# Side-chain swaps in a nanobody directed at a RelE/StbE family toxin

An arginine on one helix of the target, an addiction module RelE/StbE family toxin from Desulfovibrio, meets an aromatic pair and an acidic side chain of the starting nanobody. Around it lie a hydrophobic helical face, a short strand and lysine-bearing loops. All structures and outcomes described here are computed predictions, and none comes from a binding experiment.

Target sequence: MNLIWSPQSLEDRKQIYAFIFEHDNQAADALDDLFDNQANRLLTFSEMGKPGRIKGTRELVVHKHYLLVYTCSPGAIRVVTVLHTSRQYPA

Starting nanobody: QVQLQESGGGLVQPGGSLRLSCAASGSISRIDGAGWYRQAPGKQREPVAISDLDEDTFYAEPVKGRFTISRDNAQNKVYLQMNSLKPEDTAVYYCWLLLFDSILESWGQGTQVTVSS

The two are predicted to dock like this:
Amino acid sequence: MNLIWSPQSLEDRKQIYAFIFEHDNQAADALDDLFDNQANRLLTFSEMGKPGRIKGTRELVVHKHYLLVYTCSPGAIRVVTVLHTSRQYPA
Amino acid sequence: QVQLQESGGGLVQPGGSLRLSCAASGSISRIDGAGWYRQAPGKQREPVAISDLDEDTFYAEPVKGRFTISRDNAQNKVYLQMNSLKPEDTAVYYCWLLLFDSILESWGQGTQVTVSS
């Protein structure tokens, strides 16, 4: 079972990190680690997220204000994007 | 900071049962996730069971139907009921906690479970 971060999800993590870092660099580090750790838990608990707003996706809340959008396929968990919960989605 | 202390491990015969407890102390506003991991000698630490922020439960395939995670939010305790134990369940079991407000993941020190005749 492989964890795959899409290019979009990596860009999302970078932008979230930069945003939080302006105010609290320790929180930025901790939050980014939490994204990674929660995503890795999906390798064992792929159904832990809820059915997503887009058919074929699931959504996992990984912080009060953030969630992962991911897909499950044989042998892979793919994180499609990382969203702030107040953000319009799909755009 | 949050401190986690596991208890309830020990030696048990195959087919037996144990109940692990995890007591959380320190600055805890809300438990947003709780879980149990285990590590057998020479193996990587692996997830066993998780209780999410909605208290829905998820289990690794080898333990489904035999293990039950639960928690007592009033006492900040997490439990693992382990039934129908097998030698393959022999490991150090670790409690895990997730607190969103502090962006804190915390781990216990572990408790040994040994299933042997």

Residues are numbered sequentially along each chain, without an antibody numbering scheme. The target's Arg41 makes a hydrogen bond with the binder's Tyr37, lies against Trp96 and forms a salt bridge with Glu105. The binder's CDR2 covers the target loop from Phe45 to Lys50, while CDR3 spans the helix from Ala27 to Arg41 and the stretch from Val61 to Lys64. Each variant carries one binder swap and is compared with the running best, initially the starting nanobody.

## F100Y

F100Y, in CDR3, ranks better than the start and becomes the running best. Phe100 lies along the target's Val61 to Lys64, with a backbone hydrogen bond to His63. Tyr100 rests against Val61 and Lys64 and bonds backbone to backbone with Lys64. The binder's Asp101 trades its salt bridge to Lys64 for packing, while Ile50 leaves the target's Arg41 and Leu53 leaves Val61. The added hydroxyl has no evident partner, so the gain may come from a reseated loop.

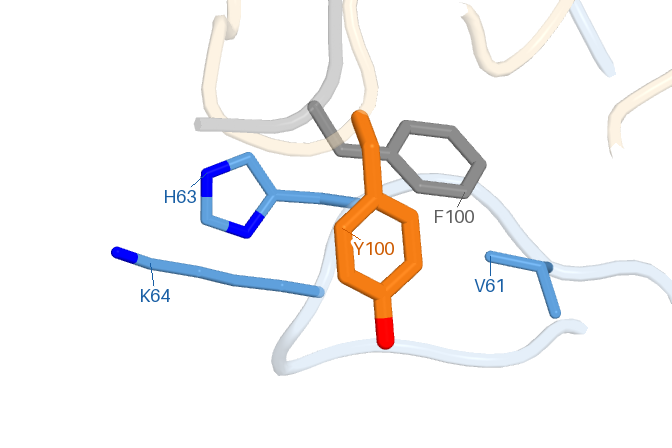
F100Y near the target's Val61, His63 and Lys64, with the old binder laid onto the new pose, the old side chain gray, the new one orange and target residues blue. Here and below, any dashes link polar atoms that lie close in one sampled model; the text counts only contacts that most of the models share.

## D52S

D52S, in CDR2, ranks far worse than the running best. Asp52 forms a salt bridge with the target's Lys50, whereas the short, neutral serine finds no lasting partner. Losing the charge pair is a plausible cause in this background. The binder's Tyr100 and Asp101 also lose their hold on the target's Val61 and Lys64.

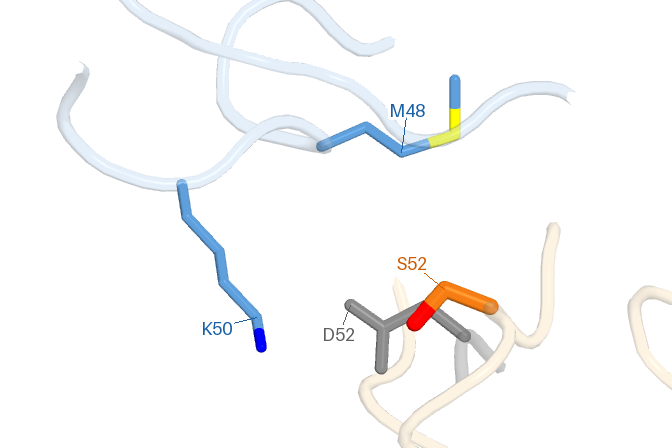
D52S beside the target's Met48 and Lys50.

## I103Y

With I103Y, in CDR3, the ranking is about unchanged, and the swap is not kept. Tyrosine touches the same target residues as isoleucine: Ala27, Ala30, Leu31 and His63. This largely hydrophobic patch seems to accept either shape. The binder's Leu53 and Leu104 gain contacts, while Tyr100 returns its backbone bond to His63 and, along with Asp101, gives up packing against Val61 and Lys64.

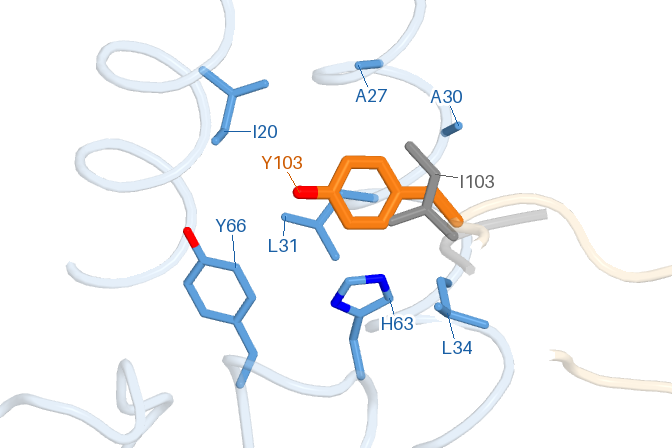
I103Y among target residues including Ala27, Ala30, Leu31 and His63.

## D32P

D32P, in CDR1, is expected to hurt greatly. Asp32 only grazes the target's Gln38, Val61 and Val62, and proline keeps no consistent contact. So small a loss hardly explains the result. Proline restricts the backbone and has no polar side chain, so it may distort the loop or suit this spot poorly.

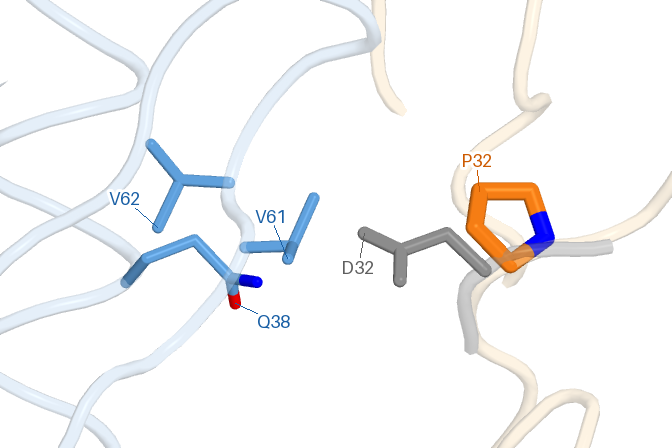
D32P near the target's Gln38, Val61 and Val62.

## L98W

The CDR3 swap L98W ranks far worse. Leu98 sits against the target's Leu34, a natural pairing of aliphatic side chains. Tryptophan instead lies against Val62 and hydrogen-bonds to its backbone. The new bond evidently does not compensate, perhaps because the large ring fits poorly between helix and strand.

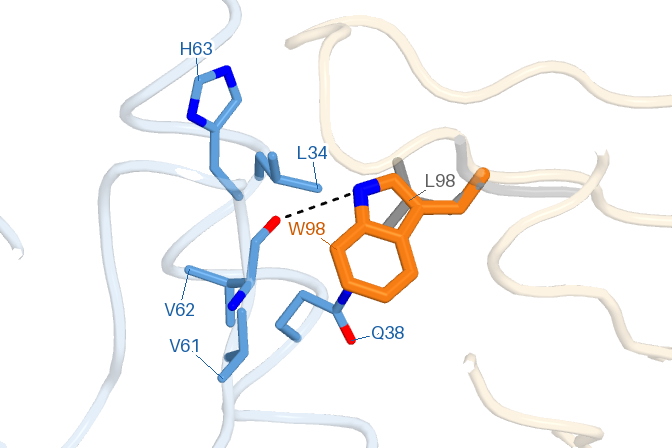
L98W among the target's Leu34, Gln38, Val61, Val62 and His63.

## L104M

L104M, also in CDR3, is expected to hurt. Leucine and methionine each merely brush the target's Ala30, so the contacts do not explain the decline.

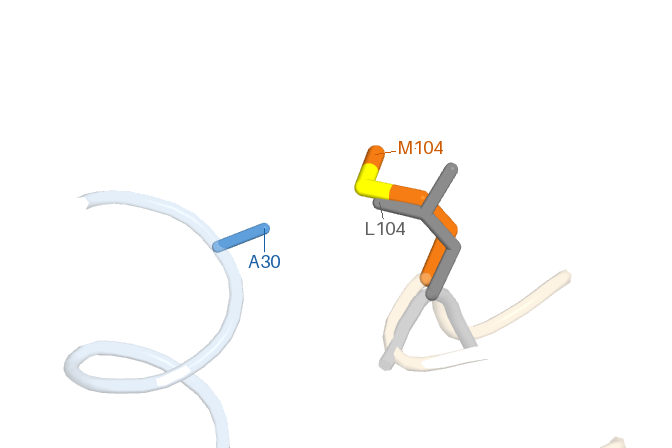
L104M next to the target's Ala30.

## S102N

S102N, in CDR3, ranks level with the running best and is set aside. Serine skims the target's Leu34 and His63, and asparagine skims only His63, suggesting that a small polar residue contributes little here. The binder's Ile50 and Leu53 regain their starting contacts, while Tyr100 and Asp101 lose theirs with Val61 and Lys64. These CDR3 contacts can therefore lapse without a net penalty, so their loss alone is a weak explanation for other declines.

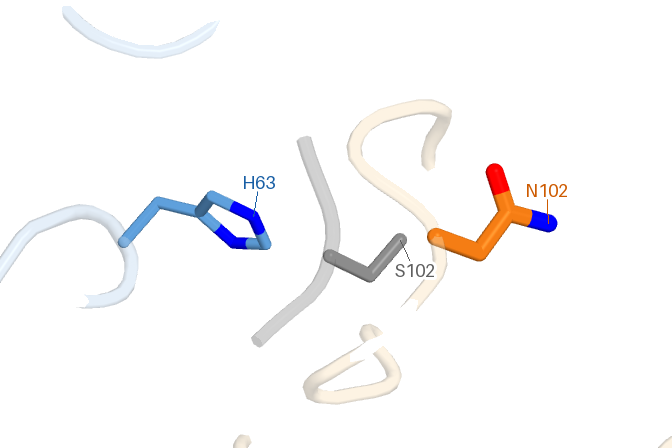
S102N beside the target's His63.

## Y100W

Enlarging the CDR3 ring with Y100W makes the design rank worse. Tryptophan still lies against the target's Lys64, but it lacks tyrosine's contact with Val61 and the backbone bond to Lys64. The binder's Asp101 also slips off that lysine. Since tyrosine outranks both phenylalanine and tryptophan, the position seems to favor a single ring with a polar tip.

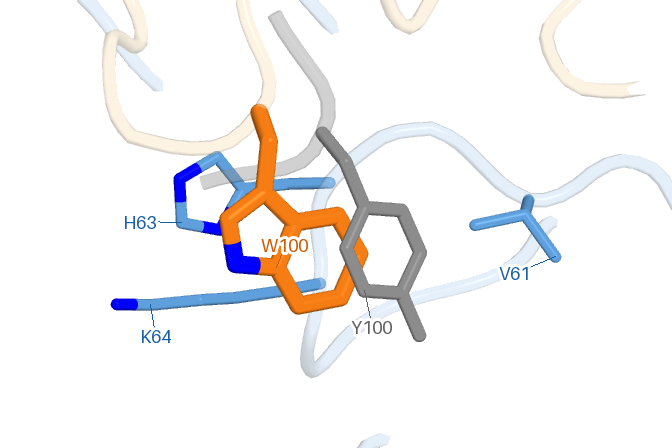
Y100W near the target's Val61, His63 and Lys64.

## D54I

A large drop in rank follows D54I, in CDR2. In the running best, Asp54 forms a salt bridge with the target's Lys50, which isoleucine only grazes. A hydrocarbon side chain cannot balance the lysine's charge, the likely reason for the drop. The binder's Tyr100 and Asp101 lose contacts with Val61 and Lys64 too.

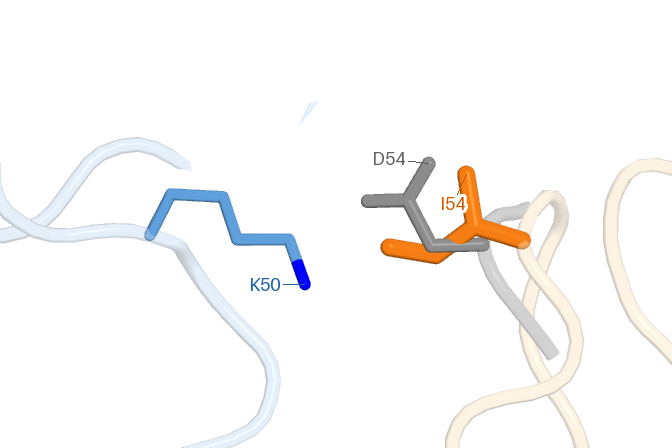
D54I beside the target's Lys50.

## D54L

D54L likewise ranks far worse. The salt bridge to the target's Lys50 is no longer possible, and the complex cannot be modelled reliably enough to describe new contacts. That both hydrophobic shapes fare badly suggests that the missing carboxylate matters more than where the side chain branches.

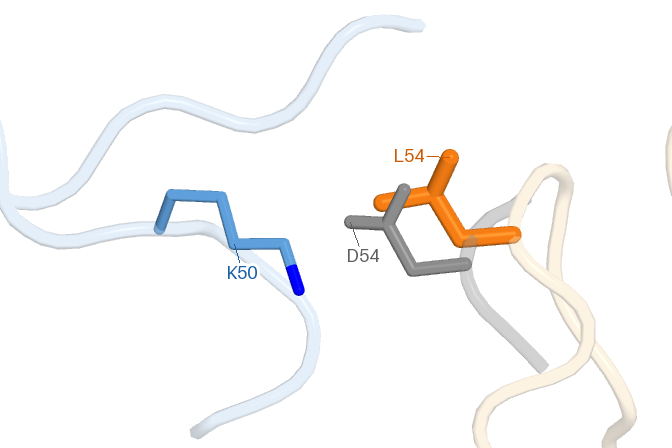
D54L with the target's Lys50.

## S102Y

S102Y is expected to hurt considerably. Serine's faint contacts with the target's Leu34 and His63 disappear, and tyrosine finds no stable replacement. The binder's Leu53 regains Val61, but Tyr100 loses its backbone bond to Lys64 and Asp101 its packing there. As asparagine is tolerated, the bulky ring may be unsettling the CDR3 loop.

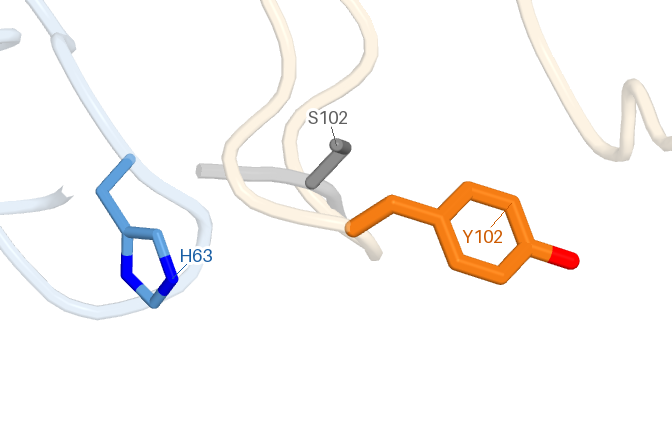
S102Y near the target's His63.

## F58L

In CDR2, F58L ranks far below the running best. Phe58 spreads across the target's Phe45, Glu47 and Met48, while leucine retains Phe45 and Met48 but misses Glu47. The binder's Tyr100 and Asp101 again lose contacts with Val61 and Lys64. In this background, the flat ring's wider coverage may help hold the pose.

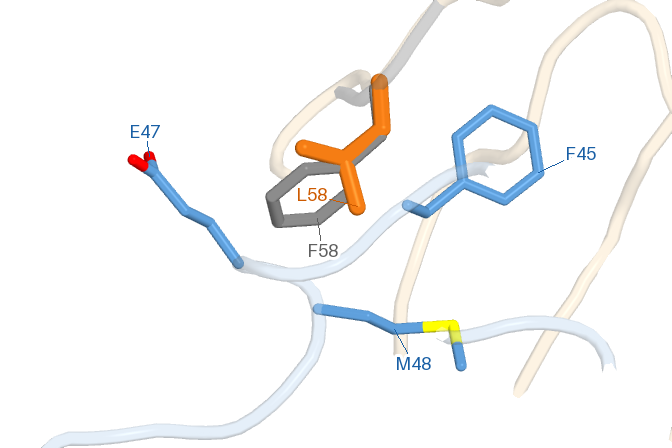
F58L against the target's Phe45, Glu47 and Met48.

## F58A

Cutting the same side chain back with F58A also ranks far worse. Alanine reaches only the target's Phe45, leaving Glu47 and Met48 uncovered. The binder's Asp52 loses its salt bridge to Lys50, and Tyr100 loses Val61 and its backbone bond to Lys64. Removing this hydrophobic bulk appears to loosen the neighboring contacts as well.

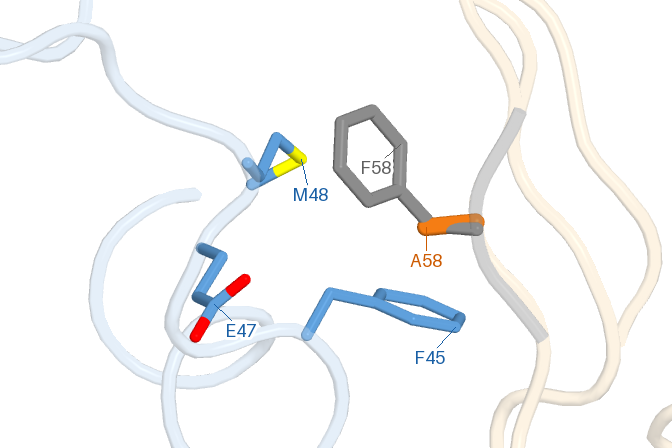
F58A facing the target's Phe45, Glu47 and Met48.

## D32N

D32N, in CDR1, ranks better, and F100Y+D32N becomes the running best. Where aspartate only grazes the target, asparagine hydrogen-bonds to the backbone of Val61 and Val62. The binder's Leu98 also gains contact with the target's Gln38. Asparagine is close to aspartate in size, but its neutral amide can donate hydrogen bonds as well as accept them. That probably suits an exposed strand backbone, and neither a carboxylate nor proline offers it.

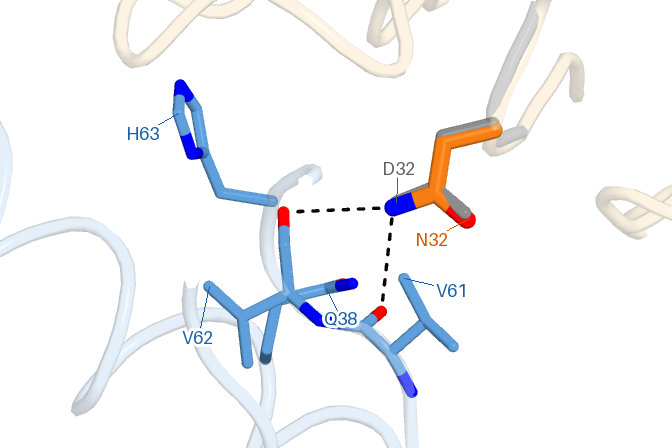
D32N near the target's Gln38, Val61, Val62 and His63.

## F58L on F100Y+D32N

Repeated on the new running best, F58L ranks about the same and is not adopted. Leucine again covers the target's Phe45 and Met48 without reaching Glu47. This time the binder's CDR3 contacts hold, and Leu53 gains Val61. The local change matches the earlier one, so Asn32 may steady the pose enough to make the ring dispensable.

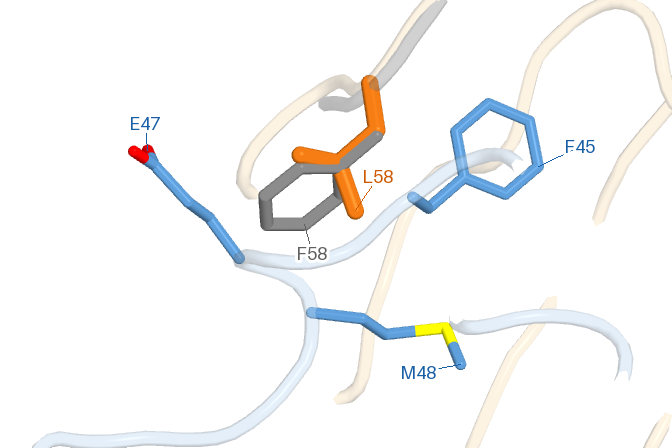
F58L beside the target's Phe45, Glu47 and Met48.

## I50W on F100Y+D32N

I50W, in CDR2, is expected to hurt. Ile50 lies against the target's Phe45 and Met48, and tryptophan keeps both while extending to Arg41. However, the binder's Leu98 loses its contact with Gln38. The larger ring may crowd a region where Tyr37, Trp96 and Glu105 of the binder already engage the arginine.

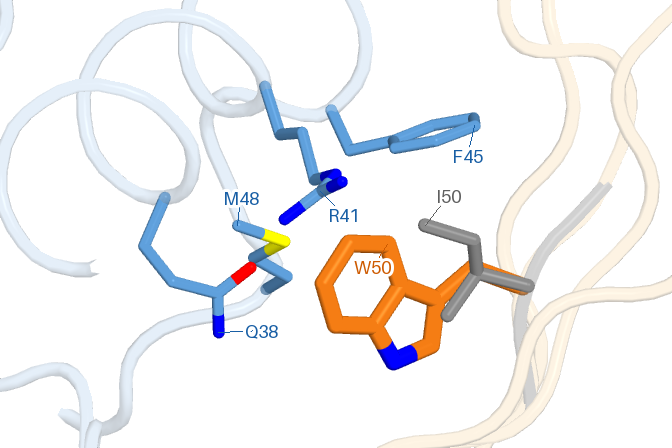
I50W among the target's Gln38, Arg41, Phe45 and Met48.

## D52S on F100Y+D32N

In this background D52S leaves the ranking essentially where it is, and the swap is not kept. Asp52 now only brushes the target's Met48 and Lys50, while the binder's Asp54 supplies the salt bridge. Serine makes no lasting contact, and the binder's Leu53 gains Val61. The swap probably costs little because this aspartate no longer has a charge pair to lose.

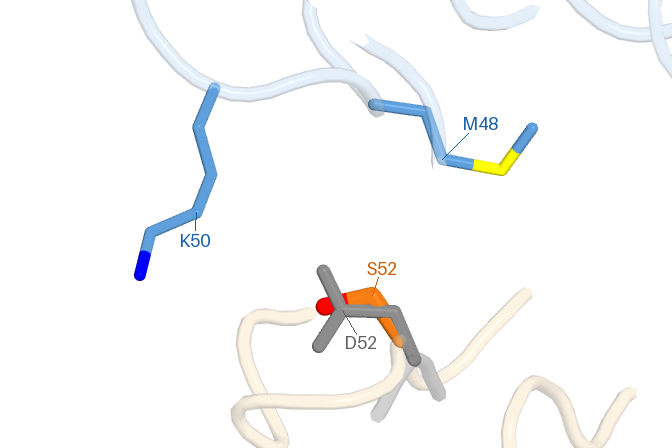
D52S near the target's Met48 and Lys50.

## The final design: F100Y+D32N

The overall best is F100Y+D32N, which ranks far better than the start and has a confidently predicted interface.

Final nanobody: QVQLQESGGGLVQPGGSLRLSCAASGSISRINGAGWYRQAPGKQREPVAISDLDEDTFYAEPVKGRFTISRDNAQNKVYLQMNSLKPEDTAVYYCWLLLYDSILESWGQGTQVTVSS

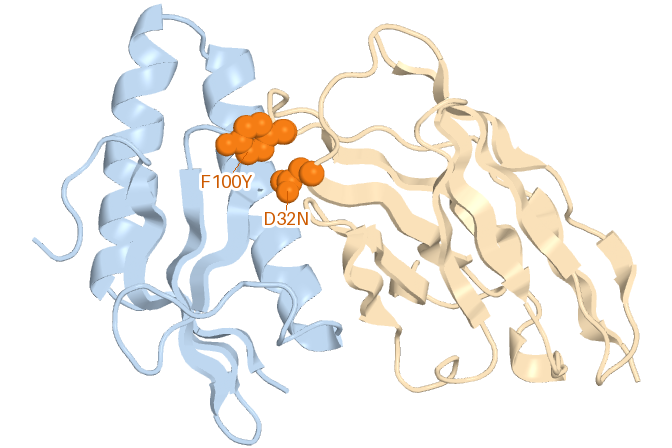
The whole final complex, with the target pale blue, the binder pale orange and the side chains that differ from the start as orange spheres.

## What the predictions favor against this target

Along the target's Val61 to Lys64, the predictions favor backbone hydrogen bonding, supplied by the binder's Asn32 side chain and the main chain of Tyr100. At the target's Lys50 they favor an acidic partner, here Asp54. The hydrophobic patch at Phe45 and Met48 suits isoleucine at binder position 50 and phenylalanine at 58, with leucine an acceptable substitute at 58 once Asn32 is present. Asp52 also becomes replaceable in that background.

On the target's helix, Leu34 and Gln38 suit the binder's compact Leu98, and the patch at Ala27, Ala30 and Leu31 accepts isoleucine or tyrosine at 103. The binder's Tyr37, Trp96 and Glu105 stay on the target's Arg41, and Pro47 stays against Thr44 and Phe45, although none of these four is tested by a swap.

The predictions disfavor tryptophan at binder positions 50, 98 and 100, proline at 32, hydrophobic residues at 54, alanine at 58, tyrosine at 102 and methionine at 104. Added bulk brings no predicted gain, even when it reaches a new target residue. The favored binder instead pairs close-fitting hydrophobic side chains with polar groups matched to the target's exposed backbone and positive charges.